Mutating an antibody against a bacterial phosphatase domain protein

The target is a phosphotyrosine protein phosphatase I domain-containing protein from Sphingobacteriales bacterium UPWRP_1: MQHETPASVNLLFVCMGNTCRSPMAAAFARKLLGKGATVQSAGIAVTAIMPSLQAVKALQLIYKTDISAHCPRPVQEFALDGFTHIIALDSYVMTFLADRYPVIASKLYAWNIADPYGGNEAEYADCAAQILQRLQLWCAETGLLPAP

The starting binder is an antibody Fv: VH: EVQLVESGPALVKPTQTLTLTCSFSGFSLSTVGVGVSWIRQPPGKALEWLALIFQLVINTYITYSSSLKTRLTISKDTSKSQVVLTMTNMDPVDTATYYCARVTTPSGKGHFGMDLWGRGTLVTVSS VL: QPVLTQPPSASGTPGQRVTISCSGSSSNFGNYSISWYQQVPGTAPKLLIYGNNKRLSGVPDRFSGSKSATSASLAISGLQSEDEADYYCAARDKTVPLYWVFGGGTKLTVL

Folding the sequences together gives this model.
């Protein structure tokens, strides 16, 4: 029996509530990186028990990807040492993580993805598209995907 | 073997639209992680980066200089190995040598640069 | 957008070591990826250094790059007459995808 070990790449995506941006990013990363990575998501201020309906709808209808079973989790539940890359979806989350967990600074990355909360279906779809584009660029820039 | 060559008009009148073509060989814009940038240099002045078109896994990434983005459009024709830059509403201050350059990661490990440049084409904007 | 400042000129004699600086106007300079380009007058620029300190294949090892939290430097050891050129730093913010800004350039004269 052969075992594939993706232990070289362990990703954590972090946003505010873990209901929209970070679960969408995690779902895209699983598809893009496949067995090459272990991927999770978390929030710095979790108050909900399920993902945003608009995020679920956007990913299912446009990208045929189901995140409806996702359960938001606070970042405090994770052993951050175990991740190789930790991605803050915006600068506020980046600042929070860097201040609270200085030991992870060398593996911490920031994106600039606006929170679509309170927006319409088009704004959630645009958020999903922005995340997917940024993920691909980030993977290229960090060498997680083969360069030519 | 790898080459880029810029072509387009040498003279453009104010308010006209400039169209420049970068024809290249020895690489493909269908290759993930490869792109083409445009850069200009007014006579005797510094280099100014203008735009990028870059191949991703799923789609193409395009970005522009923030100060010029409303005037610039970049596109590619992969089958012809060409990139086209269009710049609207030309003004005498846009007189410059325009370069196209390949964007790659020479190490293969995520550090990108403009690693090969064309010879440039001078565009003069004058009545 | 960052503003990159270079001295407008530098000089040295053959065999000397010359350093060209590049400093940013932003407190976020530490996140920049710095590259260096050489432009012999009348020719297109050539990439020398990328990723702060990585030499492009074919560039002599007397060219080196370094970077601190507030500035970057191109060093040329064993200066030769053929090194007379304009030198540009360019910055790419690691958090801003594939977007470059050039410094104003430094004219290096070999005496």
């Amino acid at each position: 029996m052969q075992h594939e070990t993706p232990a070289s790449v362990n990703l954590l995506f972090v946003c505010m509530g873990n209901t929209c941006r970070s679960p969408m990013a995690a779902a895209f990363a699983r598809k893009l990186l496949g067995k090459g990575a272990t991927v999770q998501s978390a929030g710095i201020a979790v108050t909900a028990i399920m993902p945003s309906l608009q995020a679920v709808k956007a990913l299912q209808l446009i990208y045929k990807t189901d995140i409806s079973a996702h359960c938001p989790r606070p970042v405090q539940e994770f052993a951050l040492d175990g991740f190789t890359h930790i991605i803050a979806l915006d600068s506020y989350v980046m600042t929070f993580l860097a201040d609270r967990y200085p030991v992870i600074a060398s593996k911490l990355y920031a994106w600039n993805i606006a929170d679509p909360y309170g927006g319409n279906e088009a704004e959630y779809a645009d958020c999903a598209a922005q995340i997917l584009q940024r993920l691909q660029l980030w993977c290229a820039e960090t060498g997680l995907l083969p360069a030519p | 073997e790898v080459q880029l060559v810029e072509s387009g008009p040498a003279l453009v009148k104010p308010t006209q639209t400039l169209t420049l073509t970068c024809s290249f060989s020895g690489f493909s814009l269908s290759t993930v992680g490869v792109g083409v940038s445009w850069i200009r240099q007014p006579p005797g002045k510094a280099l100014e980066w203008l735009a990028l078109i870059f191949q991703l896994v799923i789609n193409t990434y395009i970005t522009y200089s923030s100060s010029l983005k409303t005037r610039l459009t970049i596109s590619k024709d992969t089958s012809k190995s060409q990139v086209v830059l269009t710049m609207t509403n030309m003004d005498p201050v846009d007189t410059a040598t325009y370069y196209c350059a390949r964007v790659t990661t020479p190490s293969g490990k995520g550090h990108f640069g403009m690693d090969l440049w064309g010879r440039g084409t001078l565009v003069t904007v004058s009545s | 957008q960052p503003v990159l400042t270079q001295p407008p000129s530098a000089s040295g004699t053959p065999g000397q070591r010359v350093t060209i600086s590049c400093s940013g106007s932003s407190s976020n300079f530490g996140n920049y990826s710095i590259s260096w380009y050489q432009q012999v007058p009348g020719t297109a620029p050539k990439l020398l250094i990328y990723g702060n300190n990585k030499r492009l294949s074919g560039v002599p090892d007397r060219f080196s790059g370094s970077k601190s939290a507030t500035s970057a430097s191109l060093a040329i050891s064993g200066l030769q007459s053929e090194d007379e050129a304009d030198y540009y730093c360019a910055a790419r913010d690691k958090t801003v995808p594939l977007y470059w800004v050039f410094g104003g350039g430094t004219k290096l004269t070999v005496l």

Binder residues are marked HC for the heavy chain or LC for the light chain, and are numbered sequentially along each chain shown. The structures and all effects on binding are a model's predictions, not measurements.

The site centres on a helix near the target's C-terminus. At the start, the binder's CDR-H2 loop gathers around target Gln136 and Leu137, CDR-H3 rests against Ala140 and Glu141, and CDR-L3 reaches Arg134, Leu137 and Glu141. Each design is built on the best one so far, called the reference, and compared with it.

According to the prediction, HC Phe54Leu with LC Thr95Gly makes the binder no better or worse at holding the target. The smaller leucine in CDR-H2 only grazes target Leu137, and the glycine in CDR-L3 loses a backbone hydrogen bond to target Arg134. The binder shifts and LC Lys94 picks up a similar bond, which may compensate. The starting design remains the reference.

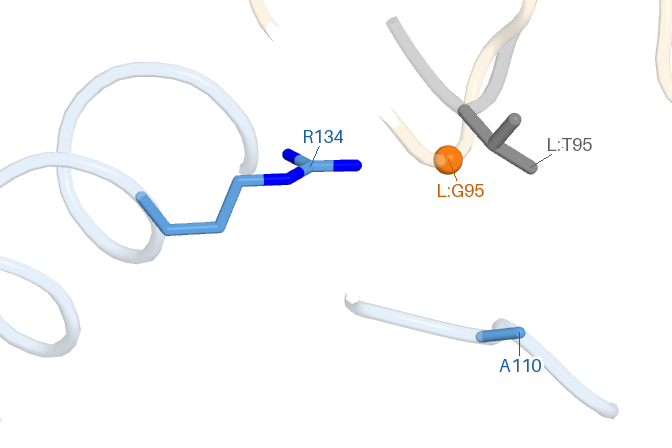
LC Thr95Gly near target Ala110 and Arg134, with the old side chain in gray, the new residue in orange and the target in blue. In every panel, a dashed line is a polar contact in that particular model; only those that persist from model to model count as bonds in the text.

The HC Ile58Val and HC Thr105Val design has a tighter predicted grip than before. In CDR-H2, the shorter valine keeps isoleucine's contacts with target Leu132 and Gln136. In CDR-H3, trading threonine's hydroxyl for a methyl gives a previously unengaged position a nonpolar contact with target Ala140. That could explain the gain, though the binder also shifts and HC Asn59 bonds to target Gln133. Both mutations carry forward.

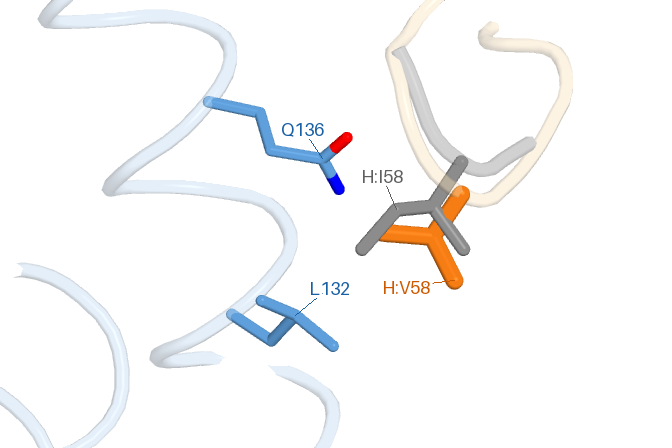
HC Ile58Val beside target Leu132 and Gln136.

Should the binder carry LC Lys94Leu and LC Val96Ser, its affinity is predicted to fall sharply. Both original CDR-L3 residues only brush target Glu141. Removing a positive charge near that glutamate or unsettling the loop might matter, but the model finds no reliable placement for this binder, so the cause stays open. Neither mutation is kept.

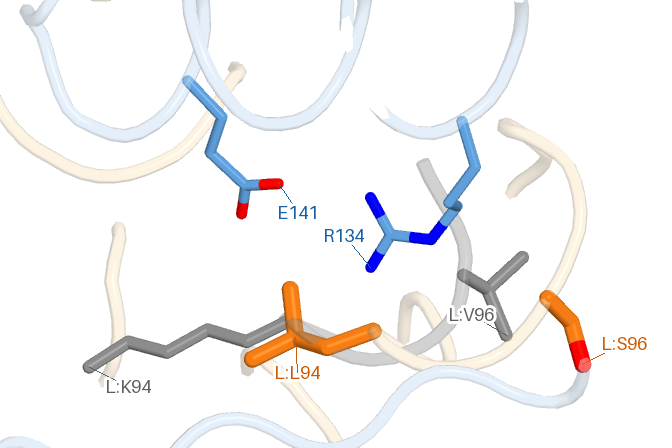
LC Lys94Leu and LC Val96Ser with target Arg134 and Glu141.

Modelled binding strength for HC Thr31Ile with LC Arg92His seems lower than for the reference. The isoleucine in CDR-H1 makes firmer contact with target Pro148, but CDR-L3 loses its salt bridge to target Glu141 and the binder moves. Histidine is shorter than arginine and mostly uncharged, making the lost bridge a plausible cause. The reference stands.

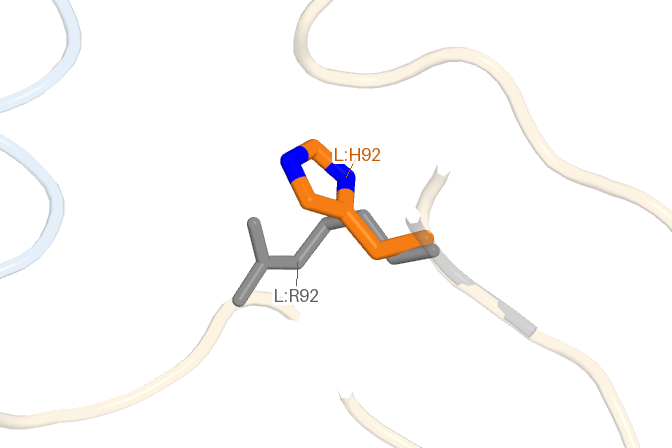
LC Arg92His, with the old binder overlaid on the new pose and no target residue near enough to draw.

The design with HC Val57Ile and LC Leu98Glu is computed to bind far less tightly than the reference. Beforehand, the valine lies against target Leu32, and the leucine against target Leu137 and Glu141. The new complex is too uncertain to read, but a glutamate would probably be unwelcome between a hydrophobic side chain and another negative charge. Both mutations are dropped.

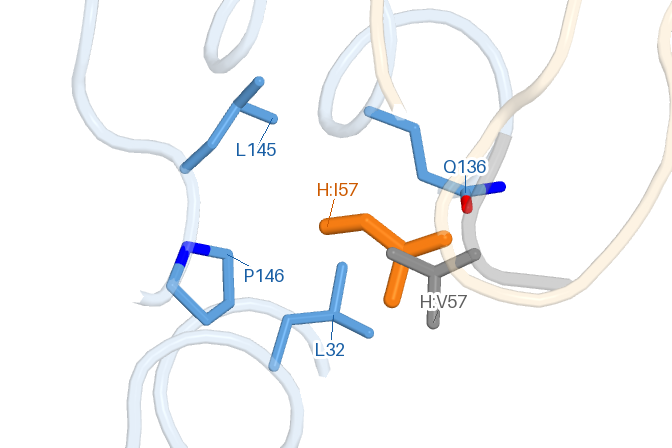
HC Val57Ile among target Leu32, Gln136, Leu145 and Pro146.

HC Pro106Thr with LC Val96Ile is expected to lower affinity. The CDR-H3 proline's faint contacts with target Ala140 and Gly143 disappear, while the isoleucine skims target Glu141 just as valine does. These contacts explain little, though proline may help shape its loop. The reference is unchanged.

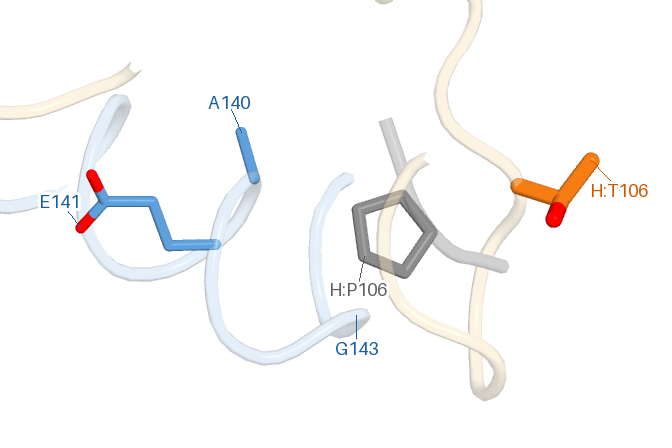
HC Pro106Thr near target Ala140, Glu141 and Gly143.

In the prediction, HC Gly113Ala with LC Pro97Asp makes the binder better at holding the target. Neither glycine nor alanine makes lasting contact from this CDR-H3 position. The aspartate gives up proline's packing against target Arg134 and Leu137, keeping only light contact with the oppositely charged arginine. As the binder shifts, HC Phe112 reaches target Leu137 and HC Val57 reaches target Leu145. Charge attraction or a stiffer CDR-H3 could be responsible, and this design becomes the reference.

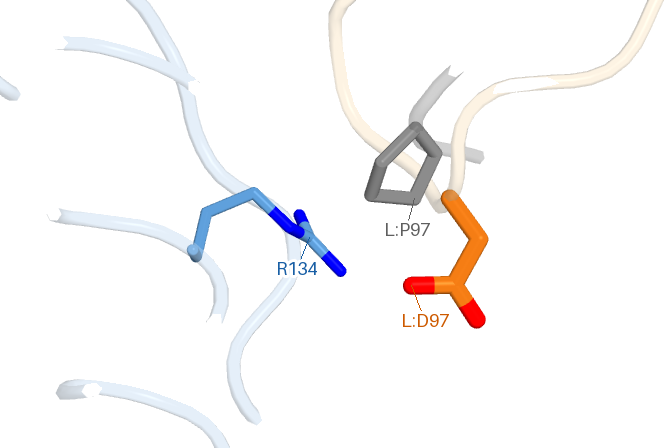
LC Pro97Asp beside target Arg134, with the old binder overlaid on the new pose.

With HC Val58Ile and LC Asp97Pro, both returns to starting residues, the modelled grip is much looser than before. Isoleucine regains target Leu132, but proline has no lasting contact. Backbone hydrogen bonds also vanish between HC Phe112 and target Glu141, and between LC Thr95 and target Arg134, so the cost may be partly indirect. The valine and aspartate stay.

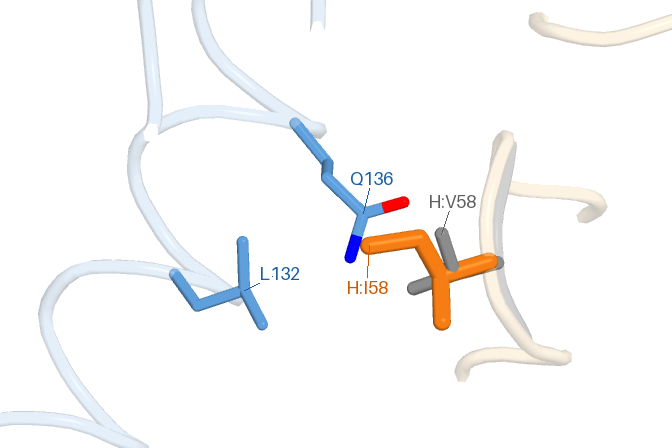
HC Val58Ile beside target Leu132 and Gln136.

If the binder takes on HC Tyr61Met and HC Gly110Lys, its predicted affinity rises. Methionine covers target Gln133 and Leu137 as tyrosine does, suggesting that this CDR-H2 position needs no ring. In CDR-H3, a glycine that just brushes target Glu141 becomes a long side chain lying against target Thr142, and its positive charge may suit the nearby glutamate. The two effects cannot be separated, and both mutations join the reference.

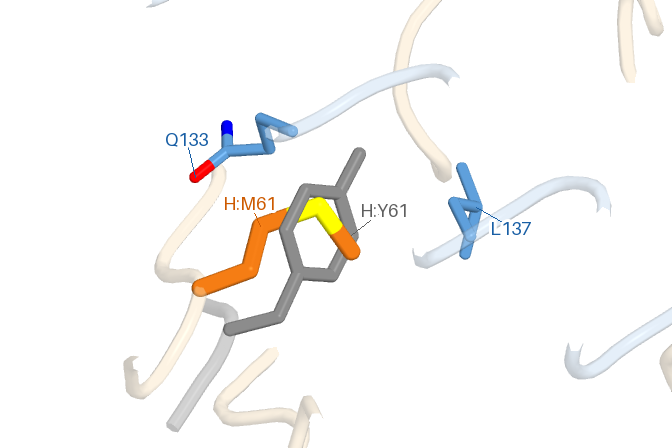
HC Tyr61Met with target Gln133 and Leu137.

The design with HC Phe54Met and HC Val57Leu is computed to bind more tightly than the reference. Methionine makes less contact with target Leu137 than the ring it replaces. Leucine keeps valine's contact with target Leu32 and its backbone bond to Gln136, while exchanging target Leu145 for Pro146. Its longer reach may fit this hydrophobic patch better, although neither mutation is tested alone. Both are retained.

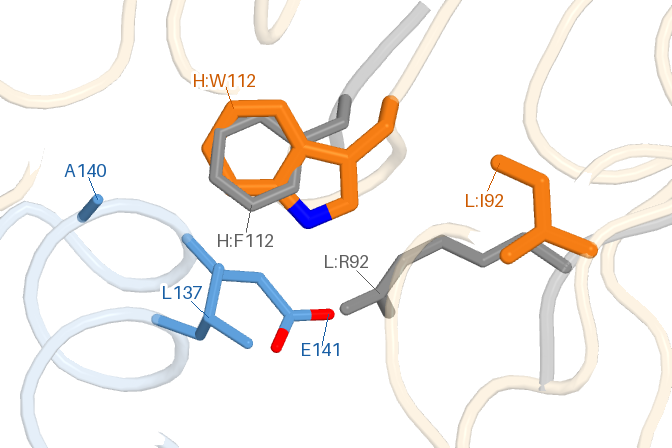
HC Phe112Trp and LC Arg92Ile with target Leu137, Ala140 and Glu141.

That design is made directly after one with HC Phe112Trp and LC Arg92Ile, built on the same reference, whose modelled binding strength seems far lower than that reference's. The bulkier tryptophan still meets target Ala140 and Glu141, but loses phenylalanine's contact with Leu137 and its backbone bond to Glu141. The uncharged isoleucine cannot replace arginine's salt bridge to that same glutamate. Either loss could be costly, and neither mutation is in the present reference, which carries HC Met54 and HC Leu57.

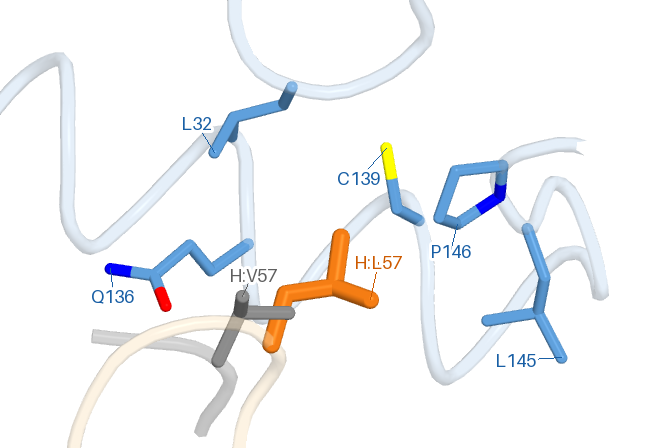
HC Val57Leu among target Leu32, Gln136, Cys139, Leu145 and Pro146.

HC Val32Leu with HC Phe112Ser is expected to lower affinity greatly. The CDR-H1 position stays at the fringe, near target Leu145. Serine, however, only grazes target Glu141, where phenylalanine spans Leu137, Ala140 and Glu141. Losing that broad nonpolar surface is the likelier cause, and the design is set aside.

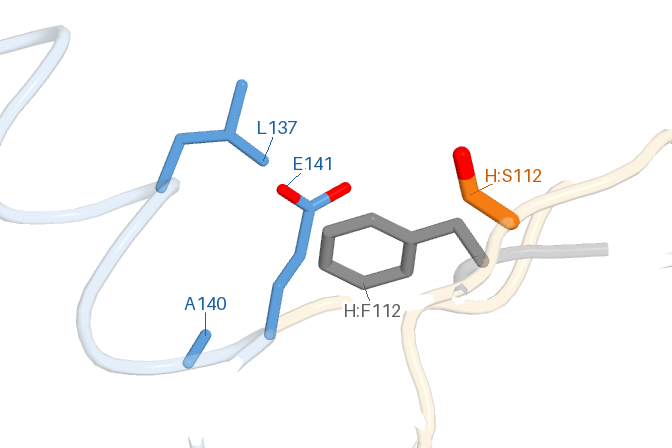
HC Phe112Ser with target Leu137, Ala140 and Glu141.

According to the prediction, HC Leu56Tyr with HC Phe112Thr makes the binder much worse at holding the target. In the reference, the leucine sits against target Gln136 and Leu137, and the phenylalanine shares Leu137. The new design cannot be placed with confidence. Tyrosine may crowd the helix, and threonine may be too small to stand in for the ring. Neither carries forward.

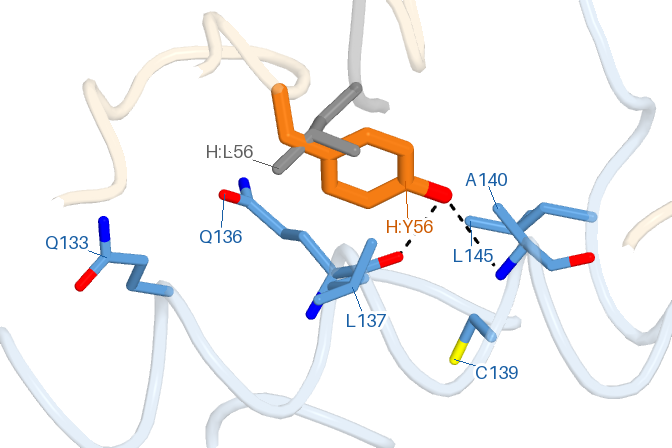
HC Leu56Tyr among target Gln133, Gln136, Leu137, Cys139, Ala140 and Leu145.

The LC Thr95Asn and LC Leu98Phe design has a far looser predicted grip than the reference. Threonine lies against target Ala110 and Trp111, with backbone hydrogen bonds to Asn112 and Arg134, whereas asparagine only rests against Asn112. Phenylalanine keeps leucine's contact with target Leu137, but its bulk may disturb its neighbours, since HC Val105 and HC Phe112 both lose interactions with target Glu141. Glycine at LC 95 is tolerated in an earlier pairing, so losing threonine may not be the whole story. The reference stays.

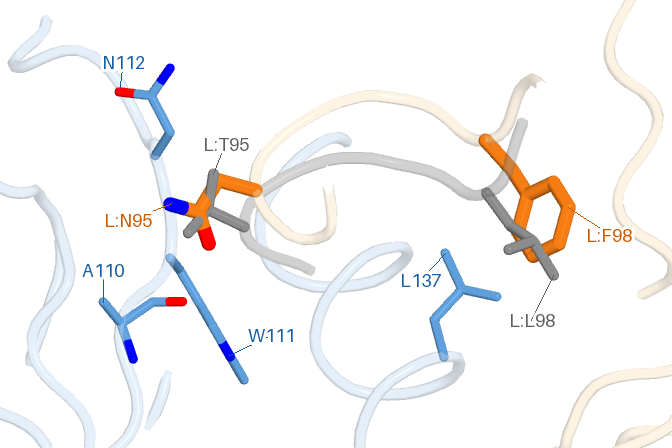
LC Thr95Asn and LC Leu98Phe with target Ala110, Trp111, Asn112 and Leu137.

The best design overall carries HC Phe54Met, Val57Leu, Ile58Val, Tyr61Met, Thr105Val, Gly110Lys and Gly113Ala, plus LC Pro97Asp. It has a confidently modelled interface and is predicted to bind far better than the start.

Its sequence is: VH: EVQLVESGPALVKPTQTLTLTCSFSGFSLSTVGVGVSWIRQPPGKALEWLALIMQLLVNTMITYSSSLKTRLTISKDTSKSQVVLTMTNMDPVDTATYYCARVTVPSGKKHFAMDLWGRGTLVTVSS VL: QPVLTQPPSASGTPGQRVTISCSGSSSNFGNYSISWYQQVPGTAPKLLIYGNNKRLSGVPDRFSGSKSATSASLAISGLQSEDEADYYCAARDKTVDLYWVFGGGTKLTVL

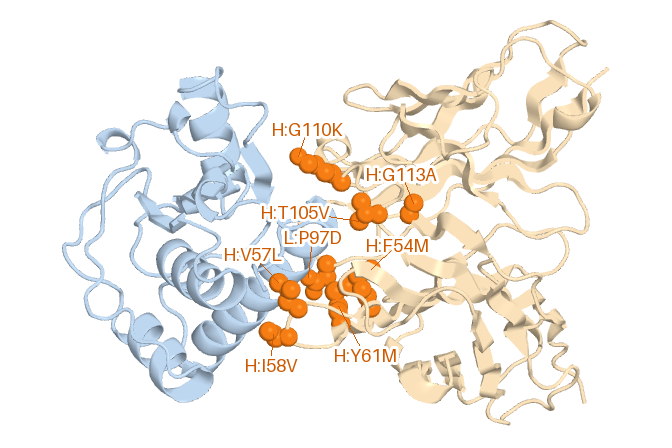
The final complex, with the target in pale blue, the binder in pale orange and side chains that differ from the start as orange spheres.

Against this target, the predictions favor moderately sized nonpolar side chains along the helix. HC Leu56, HC Met61 and LC Leu98 surround target Leu137, HC Leu57 reaches target Leu32 and Pro146, and HC Val105 rests on target Glu141. Phenylalanine is preferred at HC 112, where it spans target Leu137, Ala140 and Glu141.

They also favor matched polar partners around that core. Target Gln136 forms hydrogen bonds with HC Asn59 and the CDR-H2 backbone. LC Arg92 pairs with target Glu141, and in the final model LC Asp97 pairs with target Arg134 and bonds to Gln133. LC Thr95 lies along target Ala110 to Asn112, and the long HC Lys110 reaches target Thr142.

The predictions argue against replacing HC Phe112 or LC Arg92, putting an acid or a ring at LC 98, or putting a ring at HC 56. Even lightly touching loop positions, such as HC 106, LC 94 and LC 96, deserve care. Because every mutation comes with a partner, each of these preferences is an inference.